# Refining a minibinder against a Bacteroidota PAS domain S-box protein

The target is a PAS domain S-box protein from Bacteroidota.

Target sequence: MNRYQEIEIAVDKTEVERLKAVHSFLEIDFEKRKEFQDIVDLAARLCNKPVALITLLDENENWIKVRSGVNHQVMPRRTSFCQYAINQDEMTIIPDTVQDHRFDDNDLVHQDPNVRFYAGAPLALGSGLKLGTLCLFDVTPGNLDEIQKSTLTVLARQVVFLMELELSRQLLEKQMQDIKAKNESLIKIAYIQSHNIRQPLTSIMALVNLIKDGYQEVNEEWIHMISEATNTLDQRIHEIVKESLAEKDIKALRFNKMVEEIEDYAILLLDRNGNVENWNKGAEILKGYKAHEIIGKNFSVFYTHPDLVNKVPESLIQQAVMSGVAKNEGWRLRKDGSRFWGSILITAIHNDSGEVIGFTKVTRLLANDNSDTGL

Starting binder sequence: MGFLEQFQKRLKIILLMVKDLVGLTIKIYKDDPNNKEAILLVLDFLSSRIEKFLEDTDYILFKN

All structures and effects on binding described here are computed predictions, not measurements.

## Variant 1: V22I

V22I, in the binder's first helix, leaves the modelled interface about the same. Valine rests against the target's Ile226, and isoleucine does likewise. Both are branched and hydrophobic, and the extra carbon appears to add little. The starting sequence remains the best design so far.

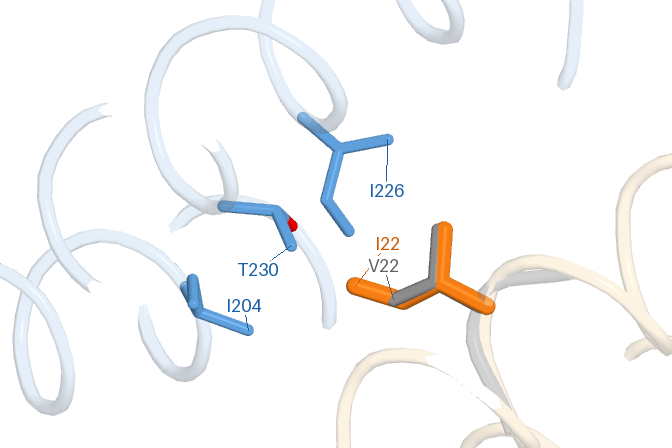
V22I, with the old side chain in gray, the new one in orange, and target residues Ile204, Ile226 and Thr230 in blue. Throughout, dashed lines are the polar contacts of just the one model drawn; the text goes by what most predictions agree on, which may be fewer bonds.

## Variant 2: L15Y

With L15Y, also in the first helix, the modelled interface holds steady. Leucine lies against the target's Leu233, Asp234 and Ile237, whereas tyrosine keeps Leu233 and Asp234 but lets go of Ile237. The binder's Leu11 loses Ile237 too, and its Lys19 loses a salt bridge to target Asp234. The ring is tolerated despite these losses, but Leu15 stays.

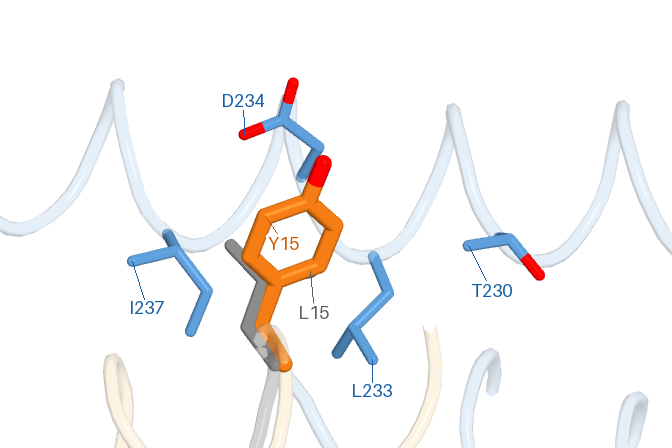
L15Y beside target residues Thr230, Leu233, Asp234 and Ile237.

## Variant 3: M1F

M1F, in the loop at the binder's N-terminus, makes no real difference to the modelled interface. Methionine forms a backbone hydrogen bond to the target's Gln175, a residue that phenylalanine only grazes. An aromatic ring generally needs a surface to bury itself against, and this one seems to find none. The mutation is set aside.

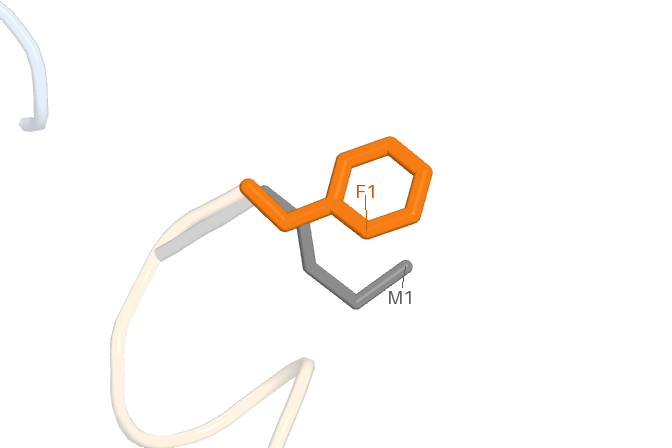
M1F, with no target residue near enough to be drawn.

## Variant 4: R10Y

The modelled interface improves with R10Y, in the first helix. Arginine lies along the target's Leu165, Ser168 and Leu172 and donates a hydrogen bond to the Leu165 backbone. Tyrosine gives up that bond, keeps the same neighbors and adds target Arg169. A neutral ring may suit this leucine-rich patch better, and it avoids placing a positive charge near Arg169.

The surroundings shift as well. Binder Phe3 gains contact with target Ala190, and binder Phe53 with target Ile197. Binder Gln6 sits less closely against target Ser168, and binder Gln8 separates from target Gln193, losing a hydrogen bond. Better hydrophobic packing plausibly outweighs the lost polar contacts. R10Y is carried forward in the best design so far.

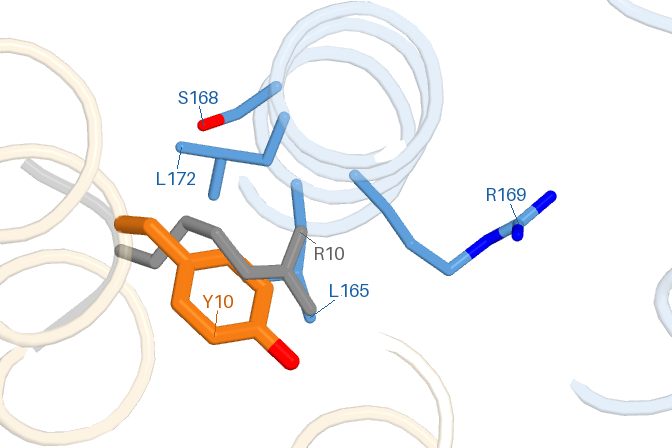
R10Y among target residues Leu165, Ser168, Arg169 and Leu172.

## Variant 5: K52R

Adding K52R in the second helix leaves the modelled interface on a par with the R10Y design. Lysine sits near the target's Arg33, another positive charge. Arginine touches both Arg33 and target Glu35 and forms a salt bridge with the latter, while binder Lys27 loses contact with target Ile147. The like charges remain close, which may offset the new attraction. Lys52 is retained.

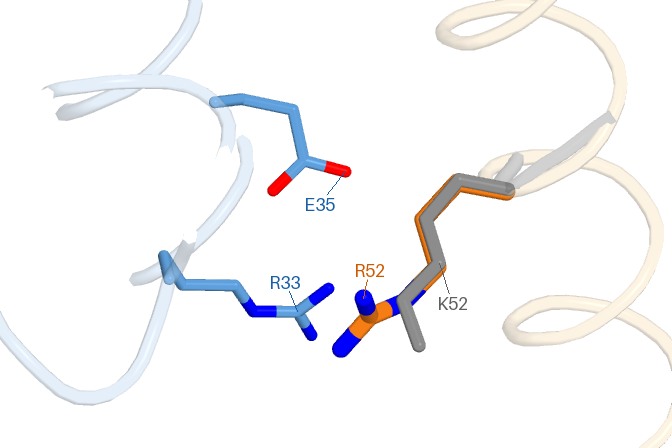
K52R next to target residues Arg33 and Glu35.

## Variant 6: Q6R

Early in the first helix, Q6R has little effect on the modelled interface. Glutamine hydrogen bonds to the target's Ser168 and leans on Leu171 and Leu172. The longer arginine keeps both leucines and bonds to target Gln175 instead, which binder Phe3 now also touches. This looks like an even exchange of polar partners, and the mutation is not kept.

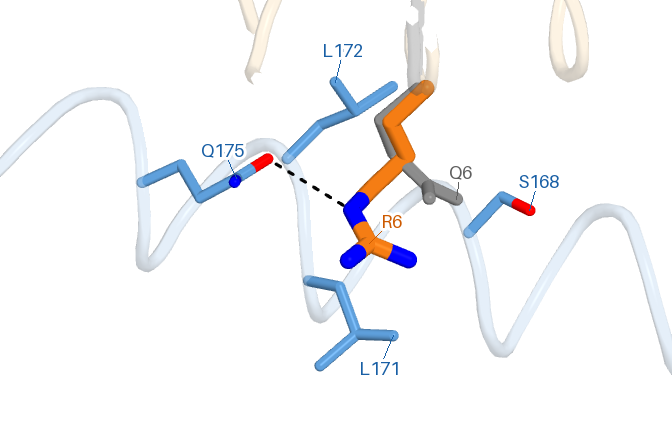
Q6R with target residues Ser168, Leu171, Leu172 and Gln175.

## Variant 7: I14F

The modelled interface neither improves nor deteriorates with I14F, midway along the first helix. Isoleucine only brushes the target's Leu201, while the larger phenylalanine settles against both Leu165 and Leu201. Binder Ile28 also gains target Ile147, and binder Glu51 gains target Met205.

However, binder Leu11 loses target Ile197, and binder Phe53 loses target Leu165. The new ring may largely be taking over packing that its neighbors already supply. Ile14 stays.

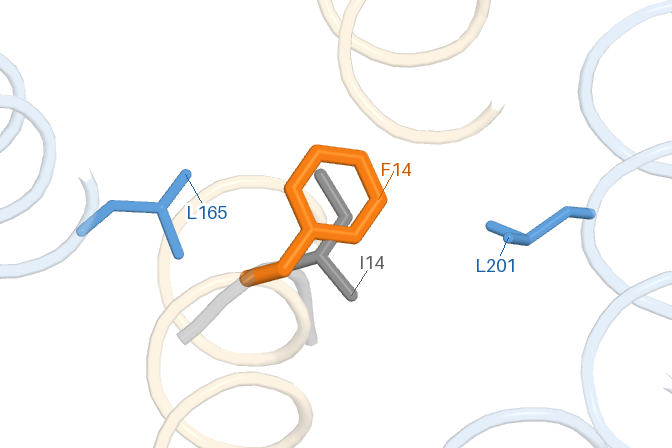
I14F alongside target residues Leu165 and Leu201.

## Variant 8: M17Y

With M17Y, in the first helix, the modelled interface deteriorates sharply. Methionine fits against the target's Gln158, Phe161 and Leu162, with a backbone hydrogen bond to Gln158. Tyrosine preserves all of this except the contact with Leu162, and binder Tyr10 also loses target Ser168.

These modest changes do not fully explain so large a setback. One possibility is that slender, flexible methionine follows a contour that a rigid ring with a polar tip cannot. The best design so far keeps Met17.

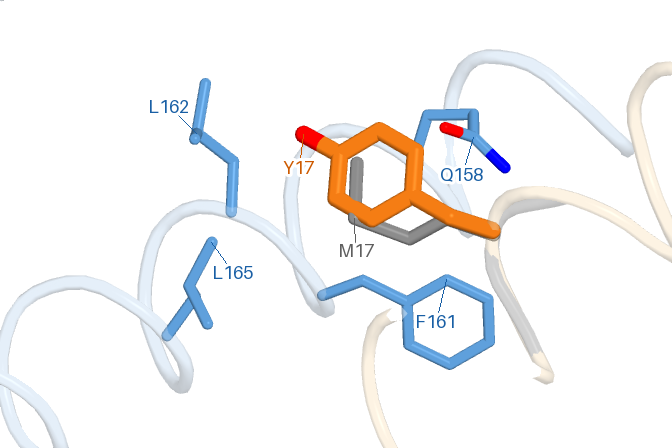
M17Y among target residues Gln158, Phe161, Leu162 and Leu165.

## Variant 9: K27I

K27I, late in the first helix, leaves the modelled interface much as it is. Lysine stretches along the target's Ile147 and Ser150 and hydrogen bonds to the serine. The shorter isoleucine cannot make that bond and scarcely reaches Ile147. Since the loss costs little, the lysine's contacts are probably minor. The mutation is not adopted.

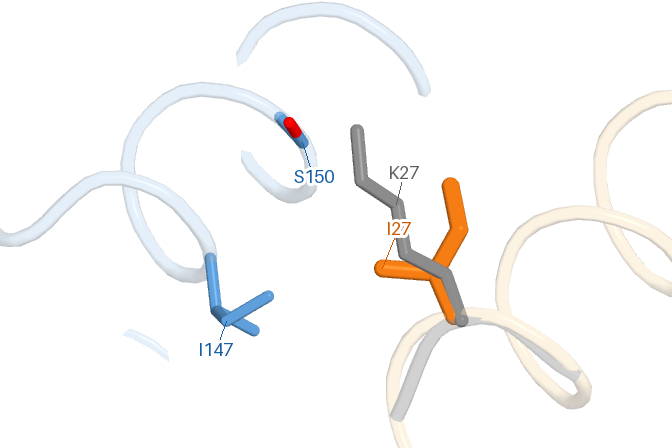
K27I near target residues Ile147 and Ser150.

## Variant 10: K52Q

No clear change in the modelled interface follows from K52Q, in the second helix. Neutral glutamine removes the positive charge beside the target's Arg33 and touches Glu35, while binder Phe3 picks up target Gln175. Taken with K52R, this suggests that charge at this position matters little, perhaps because water screens it. Lys52 again stays.

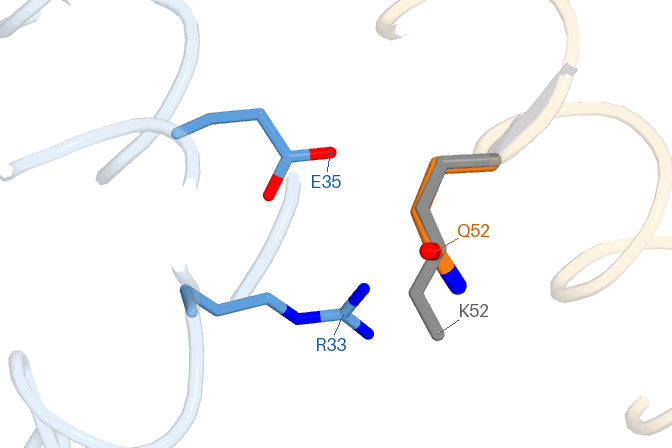
K52Q beside target residues Arg33 and Glu35.

## Variant 11: Q8A

Trimming a first-helix side chain with Q8A keeps the modelled interface level. Glutamine touches the target's Ile240, and alanine touches the adjacent Val241 instead. Binder Phe3 gains target Gln175 and binder Lys12 gains target Ile237, while binder Met1 loses its backbone hydrogen bond to Gln175. The glutamine seems dispensable, but removing it brings no benefit, so it remains.

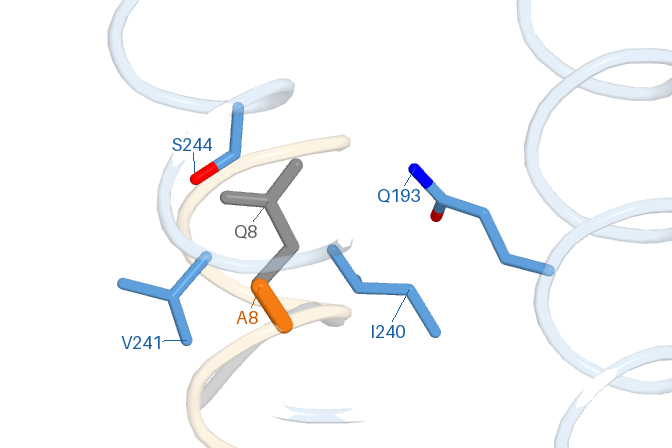
Q8A with target residues Gln193, Ile240, Val241 and Ser244.

## Variant 12: F62I

At the end of the second helix, F62I yields a comparable modelled interface. Phenylalanine and isoleucine both rest on the target's Tyr191. This contact apparently does not require an aromatic partner, since a branched hydrophobic side chain serves about as well. Phe62 is retained.

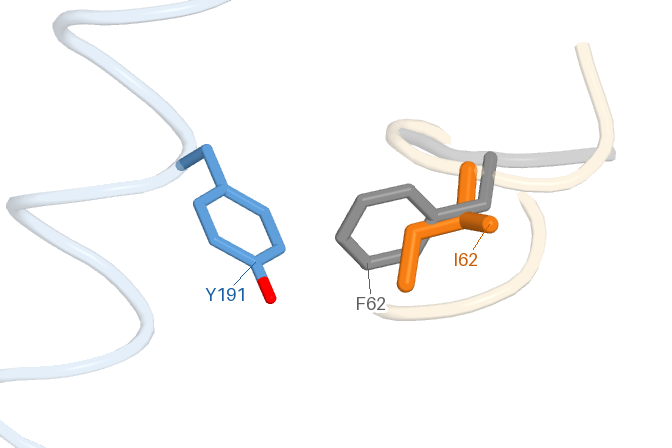
F62I next to target residue Tyr191.

## Variant 13: F3E

The modelled interface fares about the same with F3E, near the start of the first helix. Phenylalanine nestles among the target's Leu172, Met176, Ile179 and Ala190, while glutamate contacts only Leu186. Binder Met1 and Gln6 lose their hydrogen bonds to the target, and binder Leu4 loses target Ala190. Farther away, binder Ile28 gains target Ile147.

Replacing a well-surrounded ring with a charge would usually be costly, and the contacts do not explain why it is tolerated here. Phe3 stays.

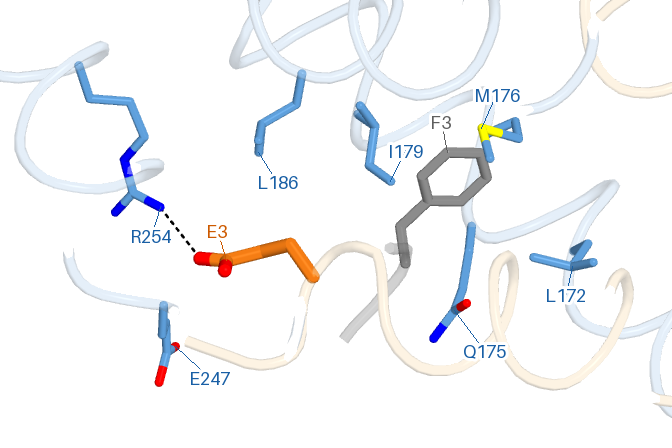
F3E with nearby target residues, including Leu172, Gln175, Met176, Ile179 and Leu186.

## Variant 14: Q6N

Q6N, in the first helix, is neutral for the modelled interface. The shorter asparagine keeps the target's Leu171, loses Leu172 and hydrogen bonds to Gln175 in place of Ser168. Binder Phe3 also gains contact with Gln175. As with Q6R, either polar partner seems acceptable, and Gln6 is kept.

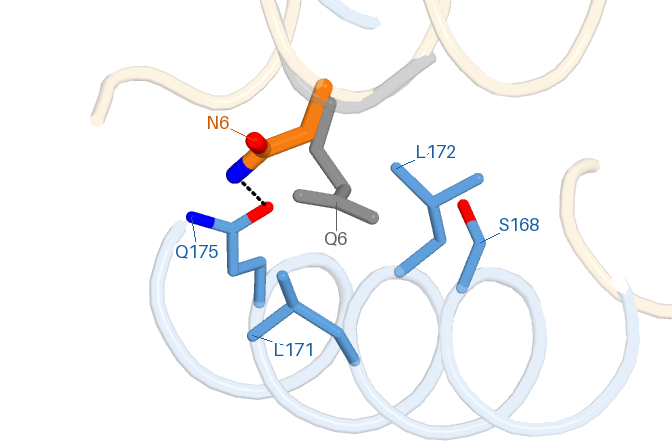
Q6N alongside target residues Ser168, Leu171, Leu172 and Gln175.

## Variant 15: F7L

With F7L, in the first helix, the modelled interface improves. In the R10Y design, phenylalanine contacts the target's Leu172, Ala190 and Ser194. Leucine keeps the hydrophobic partners and drops the polar Ser194, while binder Phe3 gains target Gln175.

That Phe3 contact also appears in several neutral variants, so it is unlikely to explain the gain alone. More plausibly, the smaller leucine fits more comfortably between Leu172 and Ala190. F7L joins R10Y in the best design so far.

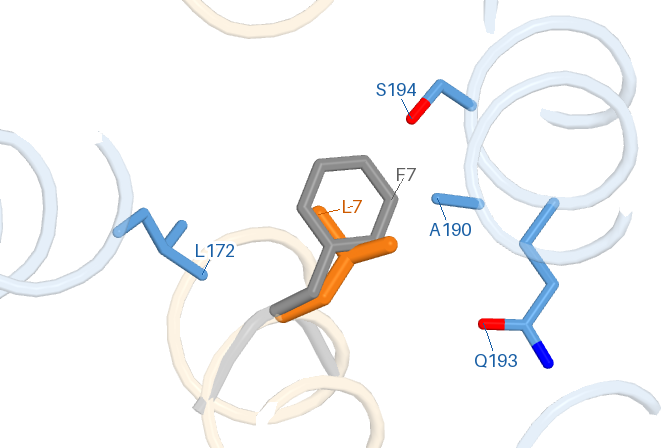
F7L among target residues Leu172, Ala190, Gln193 and Ser194.

## Variant 16: L16K

Against the design carrying F7L and R10Y, the first-helix mutation L16K leaves the modelled interface essentially unchanged. Leucine and lysine both lie against the target's Phe161, and binder Gln8 gains target Val241. The hydrocarbon stem of lysine can probably stand in for leucine while its charged tip stays in water. Leu16 remains.

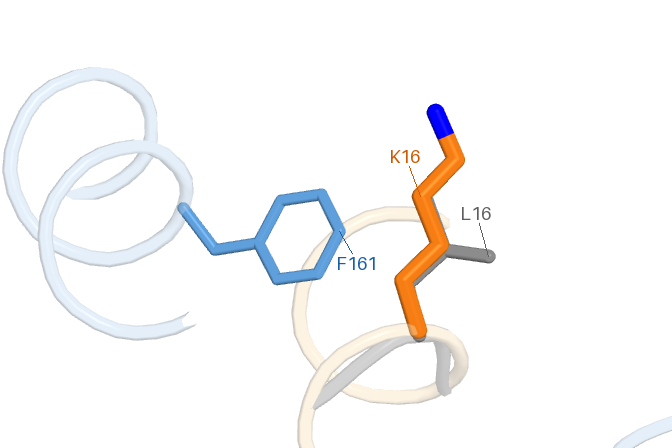
L16K beside target residue Phe161.

## Variant 17: L15Y

Made in the presence of F7L and R10Y, L15Y again brings no appreciable change to the modelled interface. This time tyrosine keeps all of leucine's target partners: Leu233, Asp234 and Ile237. Binder Ile14 gains target Leu201, but the salt bridge from binder Lys19 to Asp234 is lost once more. In both backgrounds, the ring seems to be accommodated at the expense of that ion pair. Leu15 is kept.

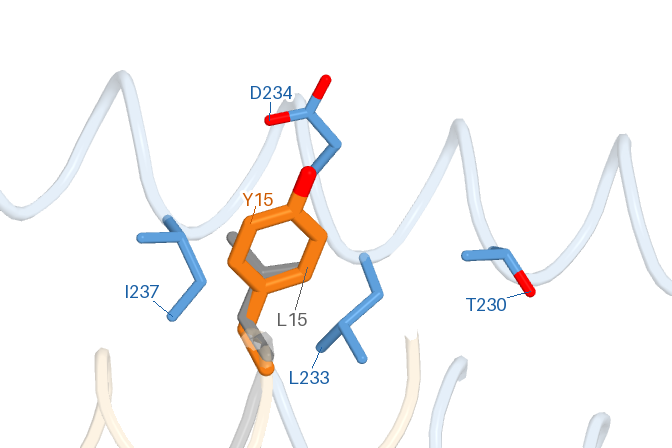
L15Y with target residues Thr230, Leu233, Asp234 and Ile237.

## The resulting design

The best design overall carries F7L and R10Y. Its modelled interface improves greatly on that of the starting design and is predicted with confidence.

Final binder sequence: MGFLEQLQKYLKIILLMVKDLVGLTIKIYKDDPNNKEAILLVLDFLSSRIEKFLEDTDYILFKN

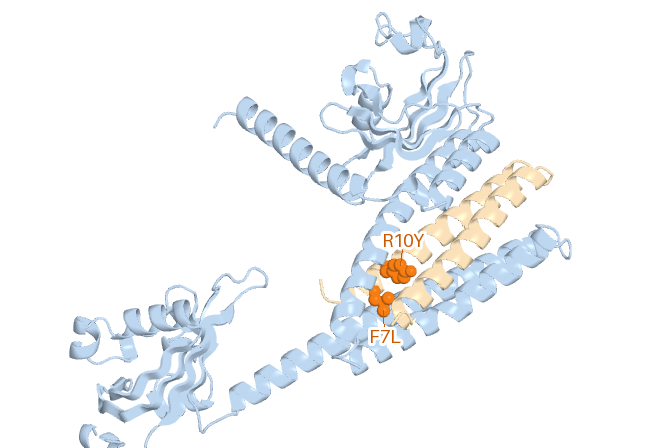
The whole final complex, with the target in pale blue, the binder in pale orange and the F7L and R10Y side chains as orange spheres.

## What this target wants from a binder

The predictions favor a long, mostly hydrophobic surface spread over both binder helices, with the clearest preferences in the first. At binder position 10, they favor tyrosine over arginine against the target's Leu165, Ser168, Arg169 and Leu172. At position 7, they favor leucine over the bulkier phenylalanine between target Leu172 and Ala190. At position 17, they strongly favor flexible methionine over tyrosine beside target Gln158, Phe161 and Leu162.

In the final model, further hydrophobic contact comes from binder residues such as Leu11, Ile13, Leu41, Leu43, Phe45, Ile50 and Phe53. Salt bridges join binder Asp20, Glu37, Asp44, Asp56 and Asp58 to target Arg157, Arg45, Lys212, Arg33 and Arg198, respectively, while binder Lys19, Lys36 and Arg49 pair with acidic target residues. None of these positions is varied here, so their importance is inferred from the structure alone.

Binder positions 1, 3, 6, 8, 14, 15, 16, 22, 27, 52 and 62 tolerate the substitutions tried without a predicted gain, even when a salt bridge or extra packing appears. Overall, the predictions favor keeping Leu7, Tyr10 and Met17, avoiding tyrosine and perhaps other large rings at position 17, and choosing side chains for their fit instead of their bulk.